Client: My target is a DUF1330 domain-containing protein from Bacteroidota. The site mixes greasy and aromatic side chains with polar and charged ones. How does a minibinder cover the former without stranding the latter away from water?

The target sequence: MNLKIFLIIIGFINPQEQESFEHYATTMRTLYETVDAKVVDPYPIVQTIKGDEKPDFIMVVEFPNQEAFVKLFSSEAYQKIVPYREKGFKKLDVFVSKK

The starting binder: SEKEKALEAEIEKLKAQIKILENPNVSKKDLAKIFVEEMKKPLGNIDGLFTEETVEEELEDEEEYEFIREAALKAVRNSLKLTKEALNQ

Modelled complex:
């Protein structure tokens, strides 16, 4: 089965932990490249027209297959930056789609 | 301390899991369980991608079995390294 995996990421940045957010974001760009994942540059959200939430950004990451996804998220490099993820976001919603 | 005892117990569990995974004939059931457990640590709820049952079914493919065994082994070794570092701080 050769479905691509897409992560749909909706981020709410913690303004009190900007350095943690930046470290996580910068490191993740490198990690995505190591597994040939394609990143759609983040779309900053300027206004919520309908709904109760105002995220700071949305982005999509396309993994070429399940193997690439597993390699990234089972890596030591990802495990090491999880604390920065926890500090740098007030909320981080990640959804998975396959196609 | 209670924290130190918990970390020491985790280290022994991870060492045992490494020995299980180093066996190239580890059961598909055991491999799927260890793999899913390790992927949940950084990701949380992943049932839409992996369950023990769906991973076990994928392991019928020999290439997938070896890929998942290698990934699980790397993940457990990483967890062991990080847990030992936490104990020594």
């Amino acid at each position: 089965m050769n479905l691509k995996i897409f992560l749909i990421i909706i981020g709410f940045i913690n303004p009190q932990e900007q350095e943690s957010f930046e470290h996580y974001a910068t490191t993740m760009r490198t990690l995505y490249e190591t597994v040939d994942a394609k990143v759609v540059d983040p779309y900053p959200i300027v206004q919520t027209i309908k709904g109760d939430e105002k995220p700071d950004f949305i982005m999509v990451v396309e993994f070429p297959n399940q193997e690439a996804f597993v390699k990234l998220f089972s890596s030591e490099a990802y495990q090491k930056i999880v604390p920065y993820r926890e500090k740098g976001f007030k909320k981080l919603d990640v959804f998975v789609s396959k196609k | 301390s209670e924290k130190e005892k918990a970390l020491e117990a985790e280290i022994e569990k991870l060492k045992a899991q490494i020995k299980i995974l180093e066996n190239p004939n580890v059961s598909k059931k055991d491999l799927a369980k260890i793999f899913v457990e390790e992927m949940k640590k950084p990701l949380g709820n992943i049932d839409g991608l992996f369950t023990e049952e769906t991973v076990e079914e994928e392991l019928e493919d020999e290439e997938e079995y070896e890929f998942i065994r290698e990934a699980a082994l790397k993940a457990v070794r990483n967890s062991l390294k990080l847990t030992k570092e936490a104990l020594n701080q």

Consultant: The binder's second helix and the following loop cover target F69, V70, F73 and Y78, while its fourth helix runs from target E67 to K80. All structures and binding effects here come from prediction, not laboratory measurement.

Client: In the binder's fourth helix, A71 grazes target V70 and S74, and K74 has no steady contact. What's the binding outcome of A71R with K74Q?

Consultant: A predicted improvement, making this mutant the current lead. R71 rests against target V70 and K71 and hydrogen-bonds to S74, which Q74 brushes. Either mutation could be responsible.

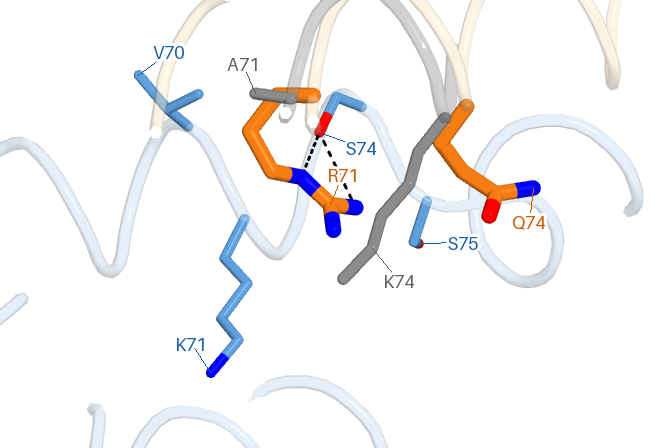
A71R and K74Q beside target V70, K71, S74 and S75, with old side chains gray, new ones orange and target residues blue. In every panel, a dashed line is a polar contact in that particular model; the description keeps to bonds found in a majority of the models.

Client: Assess whether R71W, replacing that hydrogen-bonding arginine, damages binding.

Consultant: It does; predicted binding suffers badly. No reliable pose emerges, perhaps because the rigid indole cannot fit here.

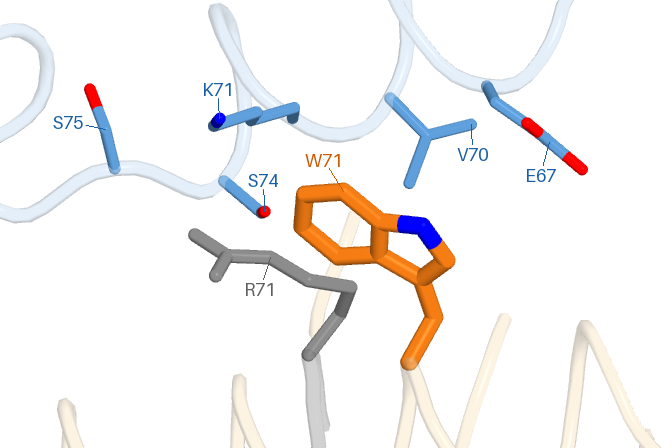
R71W near target E67, V70, K71, S74 and S75.

Client: Binder F50 touches target Q66, F69 and V70, binder F67 meets target E67 and V70, and binder L82 meets target Q79. Does a mutant with F50M, F67V and L82I bind better or worse than the current lead?

Consultant: Much worse, by prediction. M50 keeps only target Q66, V67 hardly reaches target E67, and I82 retains its contact. Losing both rings around target V70 is a plausible cause.

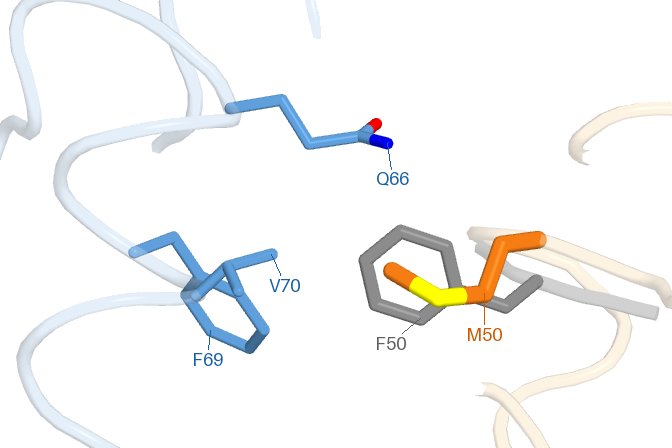
F50M beside target Q66, F69 and V70.

Client: Binder F35, in the second helix, also lies against target V70. What's the verdict on F35I?

Consultant: Unfavorable: far weaker predicted binding. I35 only skims target S74. Isoleucine probably lacks the ring's reach, and new packing by binder M39 and L49 doesn't compensate.

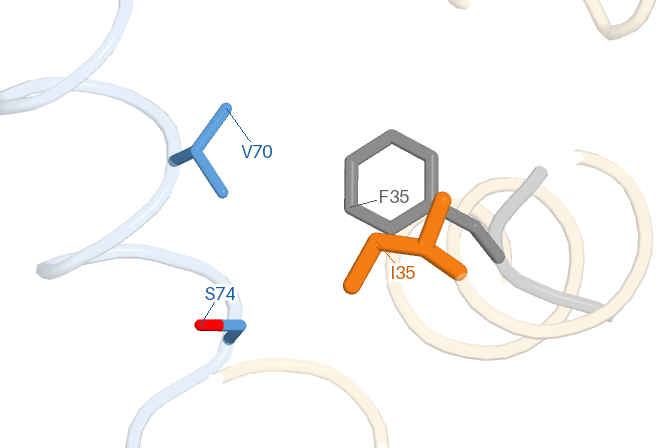
F35I with target V70 and S74.

Client: What comes of F67I with L82V, changing the residues against target E67, V70 and Q79?

Consultant: A large predicted reduction. I67 loses target V70 and scarcely meets E67, while V82 shifts to target K80. This suggests binder position 67 needs a ring, though neither mutation is isolated.

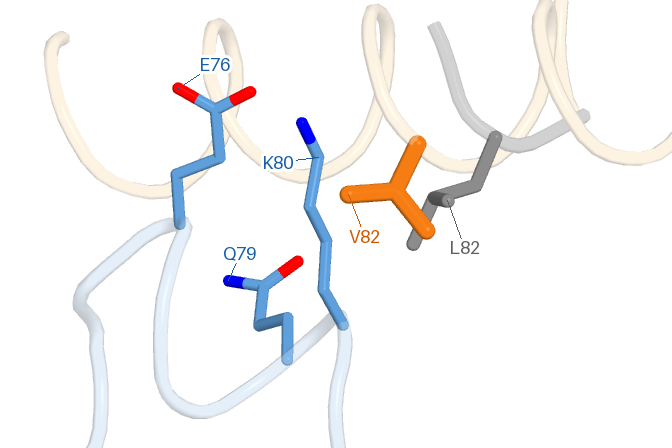
L82V near target E76, Q79 and K80.

Client: Binder E58, in the third helix, hydrogen-bonds to target Q66. Does E58M damage binding?

Consultant: It doesn't; predicted binding improves, and this becomes the current lead. M58 gives up the hydrogen bond and merely brushes target Q66, so the contacts don't explain the gain.

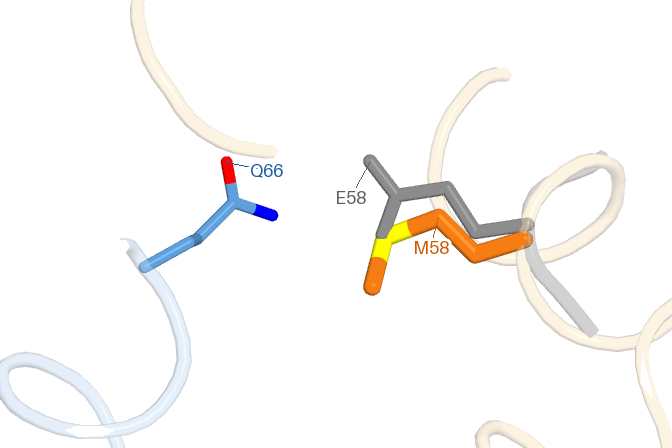
E58M beside target Q66.

Client: Binder L43 sits against target F69 and F73, binder R71 contacts target V70 and S74, and binder A75 grazes that serine. I'm considering ordering L43F with R71Q and A75V. Better or worse?

Consultant: Worse; modelled binding drops. F43 and Q71 keep the same partners, while V75 presses on target S74 and makes a backbone hydrogen bond to Q79. Added bulk may strain the fit, but no single mutation can be blamed.

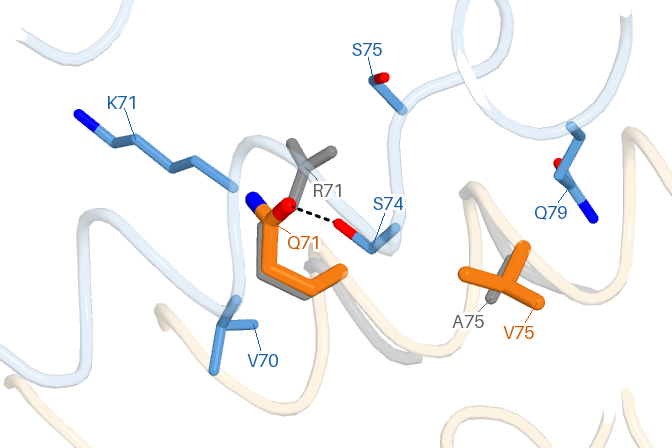
R71Q and A75V near target V70, K71, S74, S75 and Q79.

Client: Binder loop residue L49 covers target F69 and V96, binder Q74 skims target S74 and E76, and binder L82 meets target Q79. Your verdict on L49A, Q74Y and L82I?

Consultant: Unfavorable: much weaker computed binding. Y74 reaches target S75 and I82 holds its contact, but A49 loses target F69 and nearly loses V96. Alanine may leave that hydrophobic patch uncovered.

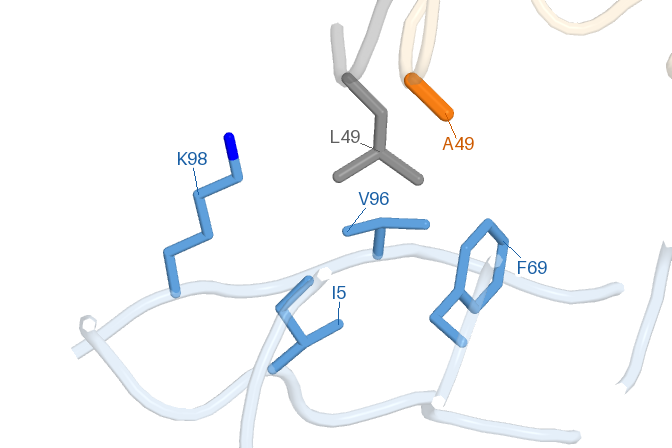
L49A with target I5, F69, V96 and K98.

Client: Binder M39 rests on target F73 and S74. What's the outcome of M39K plus L82G, which removes the side chain against target Q79?

Consultant: A steep predicted reduction, with no dependable pose. Lysine may bury a charge, and glycine may loosen the fourth helix.

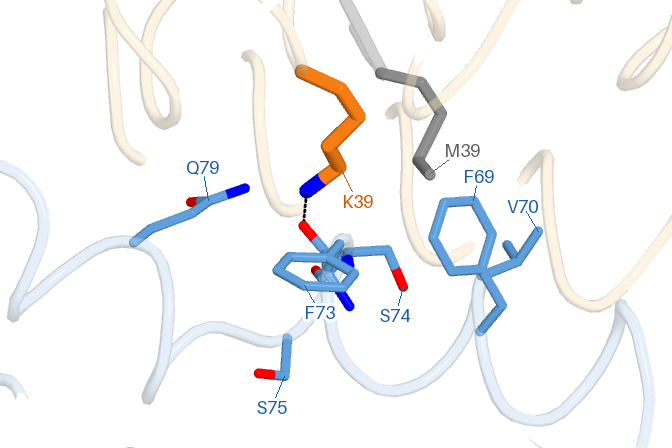
M39K among target F69, V70, F73, S74, S75 and Q79.

Client: Binder L87, late in the fourth helix, has no consistent target contact. Assess whether L87R hurts.

Consultant: It doesn't; predicted binding is stable. R87 makes no lasting contact either, presumably facing solvent. The current lead stays.

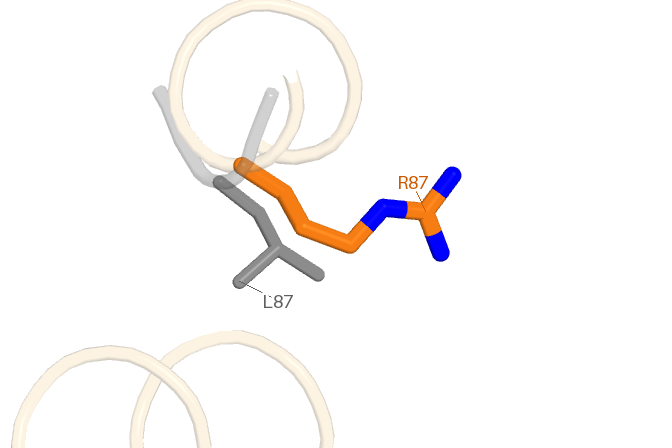
L87R, with no target residue close enough to draw.

Client: Binder P42 touches target Y78, and its backbone hydrogen-bonds to target R85. Is P42V better or worse when combined with F50Y and R71A, which both alter contacts with target V70?

Consultant: Worse; expected binding drops. V42 preserves both contacts, Y50 adds a hydrogen bond to target Q66, and A71 loses the one to target S74. Replacing proline or burying a hydroxyl might be costly, but the cause is unresolved.

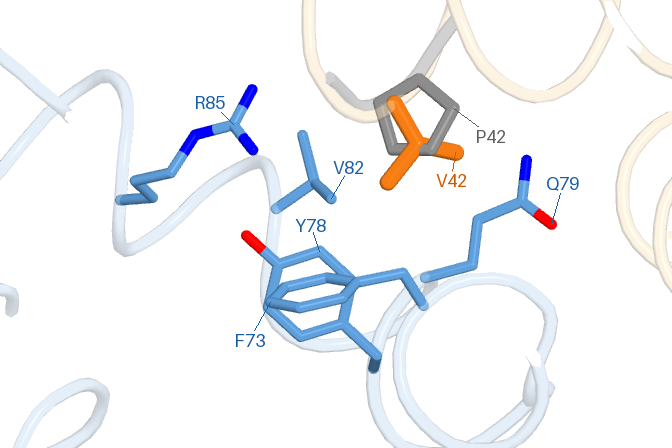
P42V near target F73, Y78, Q79, V82 and R85.

Client: What's the verdict on F50V alone, replacing the loop's ring against target Q66, F69 and V70?

Consultant: Unfavorable: weaker predicted binding. V50 keeps those partners, but binder F67 and R71 lose target V70. The smaller side chain may change how the binder sits.

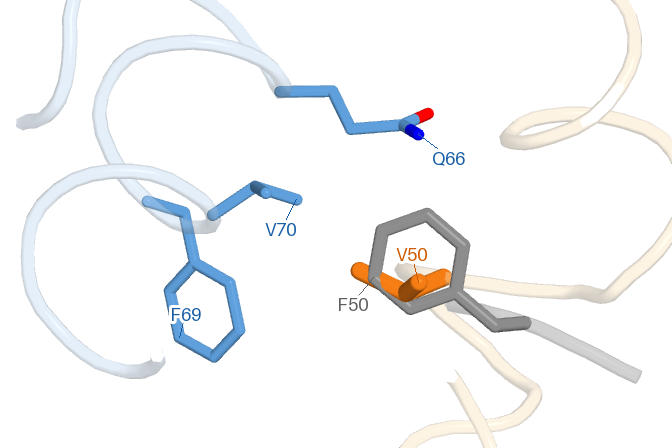
F50V beside target Q66, F69 and V70.

Client: Binder R71 touches target V70 and hydrogen-bonds to S74, which binder A75 grazes. What's the outcome of R71A with A75G?

Consultant: No meaningful predicted shift, so the current lead stands. Both new residues only brush the target, suggesting that arginine's hydrogen bond is dispensable.

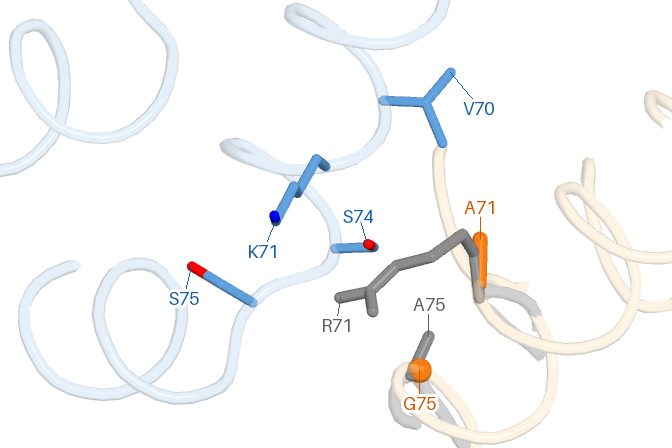
R71A and A75G near target V70, K71, S74 and S75.

Client: Does L49M, replacing the leucine against target F69 and V96, damage binding?

Consultant: It doesn't; modelled binding holds steady, though the mutation isn't carried forward. M49 keeps both partners and adds target I5, so another sizeable hydrophobic residue apparently serves equally well.

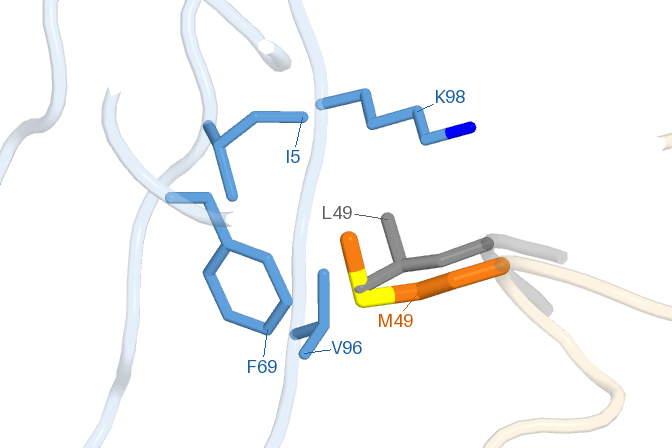
L49M with target I5, F69, V96 and K98.

Client: Binder L14, in the first helix, has no steady contact. Binder F67 meets target E67, V70 and K71, and binder R71 meets target V70 and S74. Would L14N, F67Y and R71A together bind better or worse?

Consultant: Better; predicted binding improves, giving a new current lead. N14 stays off the interface, Y67 lies against target E67 and V70, and A71 makes only glancing contact. Tyrosine may suit this partly polar spot by adding a hydroxyl to the ring, but its contribution isn't isolated.

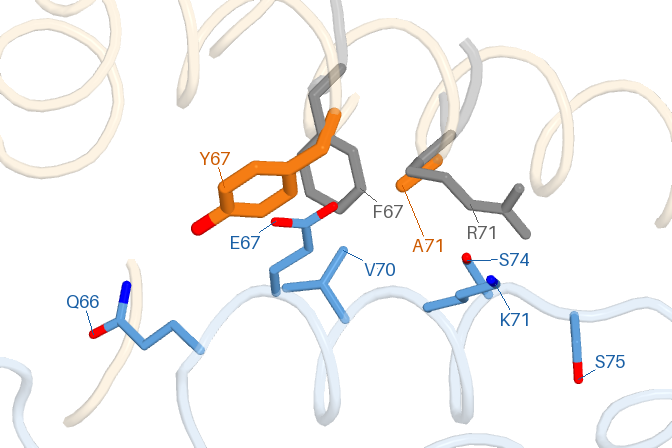
F67Y and R71A near target Q66, E67, V70, K71, S74 and S75.

Client: Binder L49 and F50 share target F69, while binder K81 forms a salt bridge with target E76, near target K80. Your verdict on L49E, F50M and K81H?

Consultant: Unfavorable: far weaker predicted binding, without a trustworthy pose. A charge on the hydrophobic patch, a missing ring and a weakened salt bridge could all contribute.

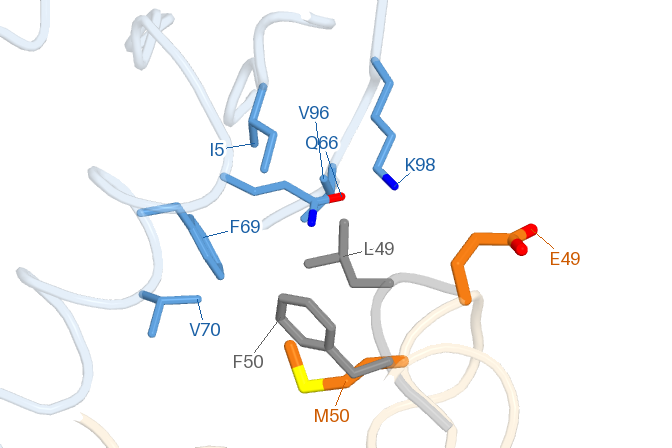
F50M and L49E, laid onto the earlier design's pose, near target I5, Q66, F69, V70, V96 and K98.

Client: What's the outcome of L43N, replacing the leucine against target F69 and F73?

Consultant: A large computed reduction, and the binder cannot be placed with confidence. A polar amide probably pays to shed water beside those rings and gets little back.

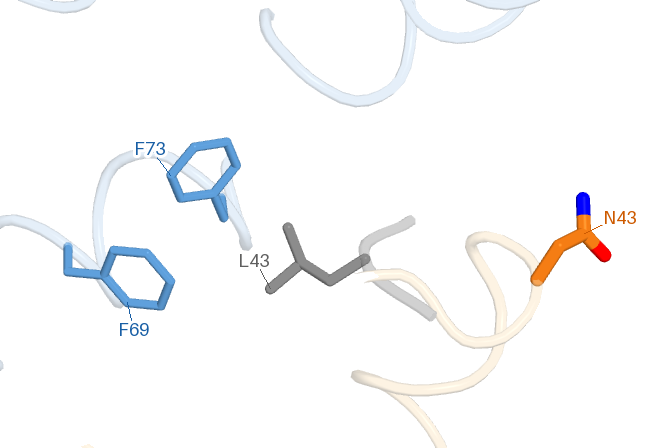
L43N, laid onto the earlier design's pose, beside target F69 and F73.

Client: Binder P42 contacts target Y78 and R85, binder T54 in the third helix has no steady partner, and binder Y67 meets target E67 and V70. Assess whether P42I, T54S and Y67F damage binding.

Consultant: They do; predicted binding suffers. I42 adds target Q79, S54 remains uninvolved, and F67 keeps tyrosine's partners. Binder E64 now approaches the like-charged target E67. That repulsion, or losing the proline or the tyrosine hydroxyl, could matter.

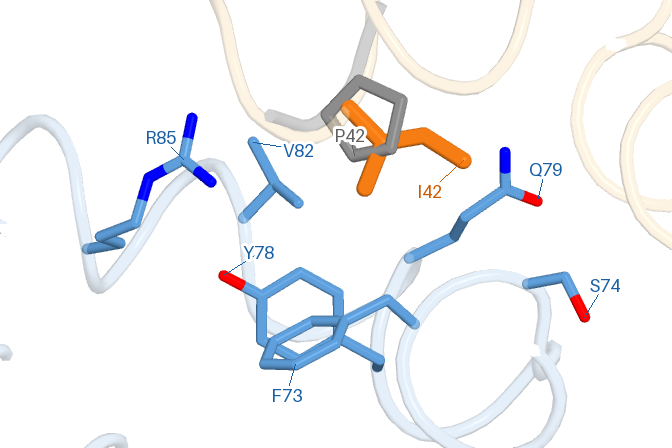
P42I near target F73, S74, Y78, Q79, V82 and R85.

Client: Which design comes out best overall?

Consultant: The one carrying L14N, E58M, F67Y and K74Q, with position 71 back to alanine. It is predicted to bind far better than the start, with a confidently modelled interface.

Its sequence: SEKEKALEAEIEKNKAQIKILENPNVSKKDLAKIFVEEMKKPLGNIDGLFTEETVEEMLEDEEEYEYIREAALQAVRNSLKLTKEALNQ

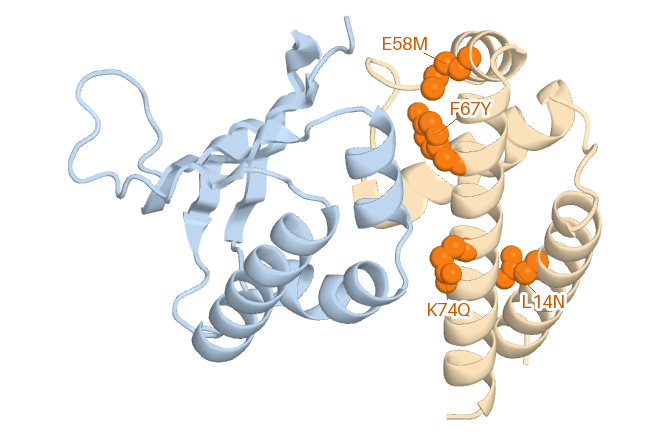
The whole final complex, with the target pale blue, the binder pale orange and side chains that differ from the start as orange spheres.

Client: So what does this target want from a binder?

Consultant: The predictions favor hydrophobic cover over target F69, V70, F73 and V96. On the binder, single mutations support rings at 35 and 50, leucine at 43, and leucine or methionine at 49. Combined mutations point less firmly to M39, P42 and an aromatic at 67, preferably tyrosine.

At the polar edge, the best design keeps binder N78 hydrogen-bonded to the target backbone, binder K81 paired with target E76, and binder L82 against target Q79. Methionine is favored over glutamate at binder position 58, and alanine suffices at 71.

The predictions argue against shrinking the binder's central hydrophobic residues, making them polar or charged, or placing tryptophan at 71. An added hydrogen bond alone is no assurance of better predicted binding.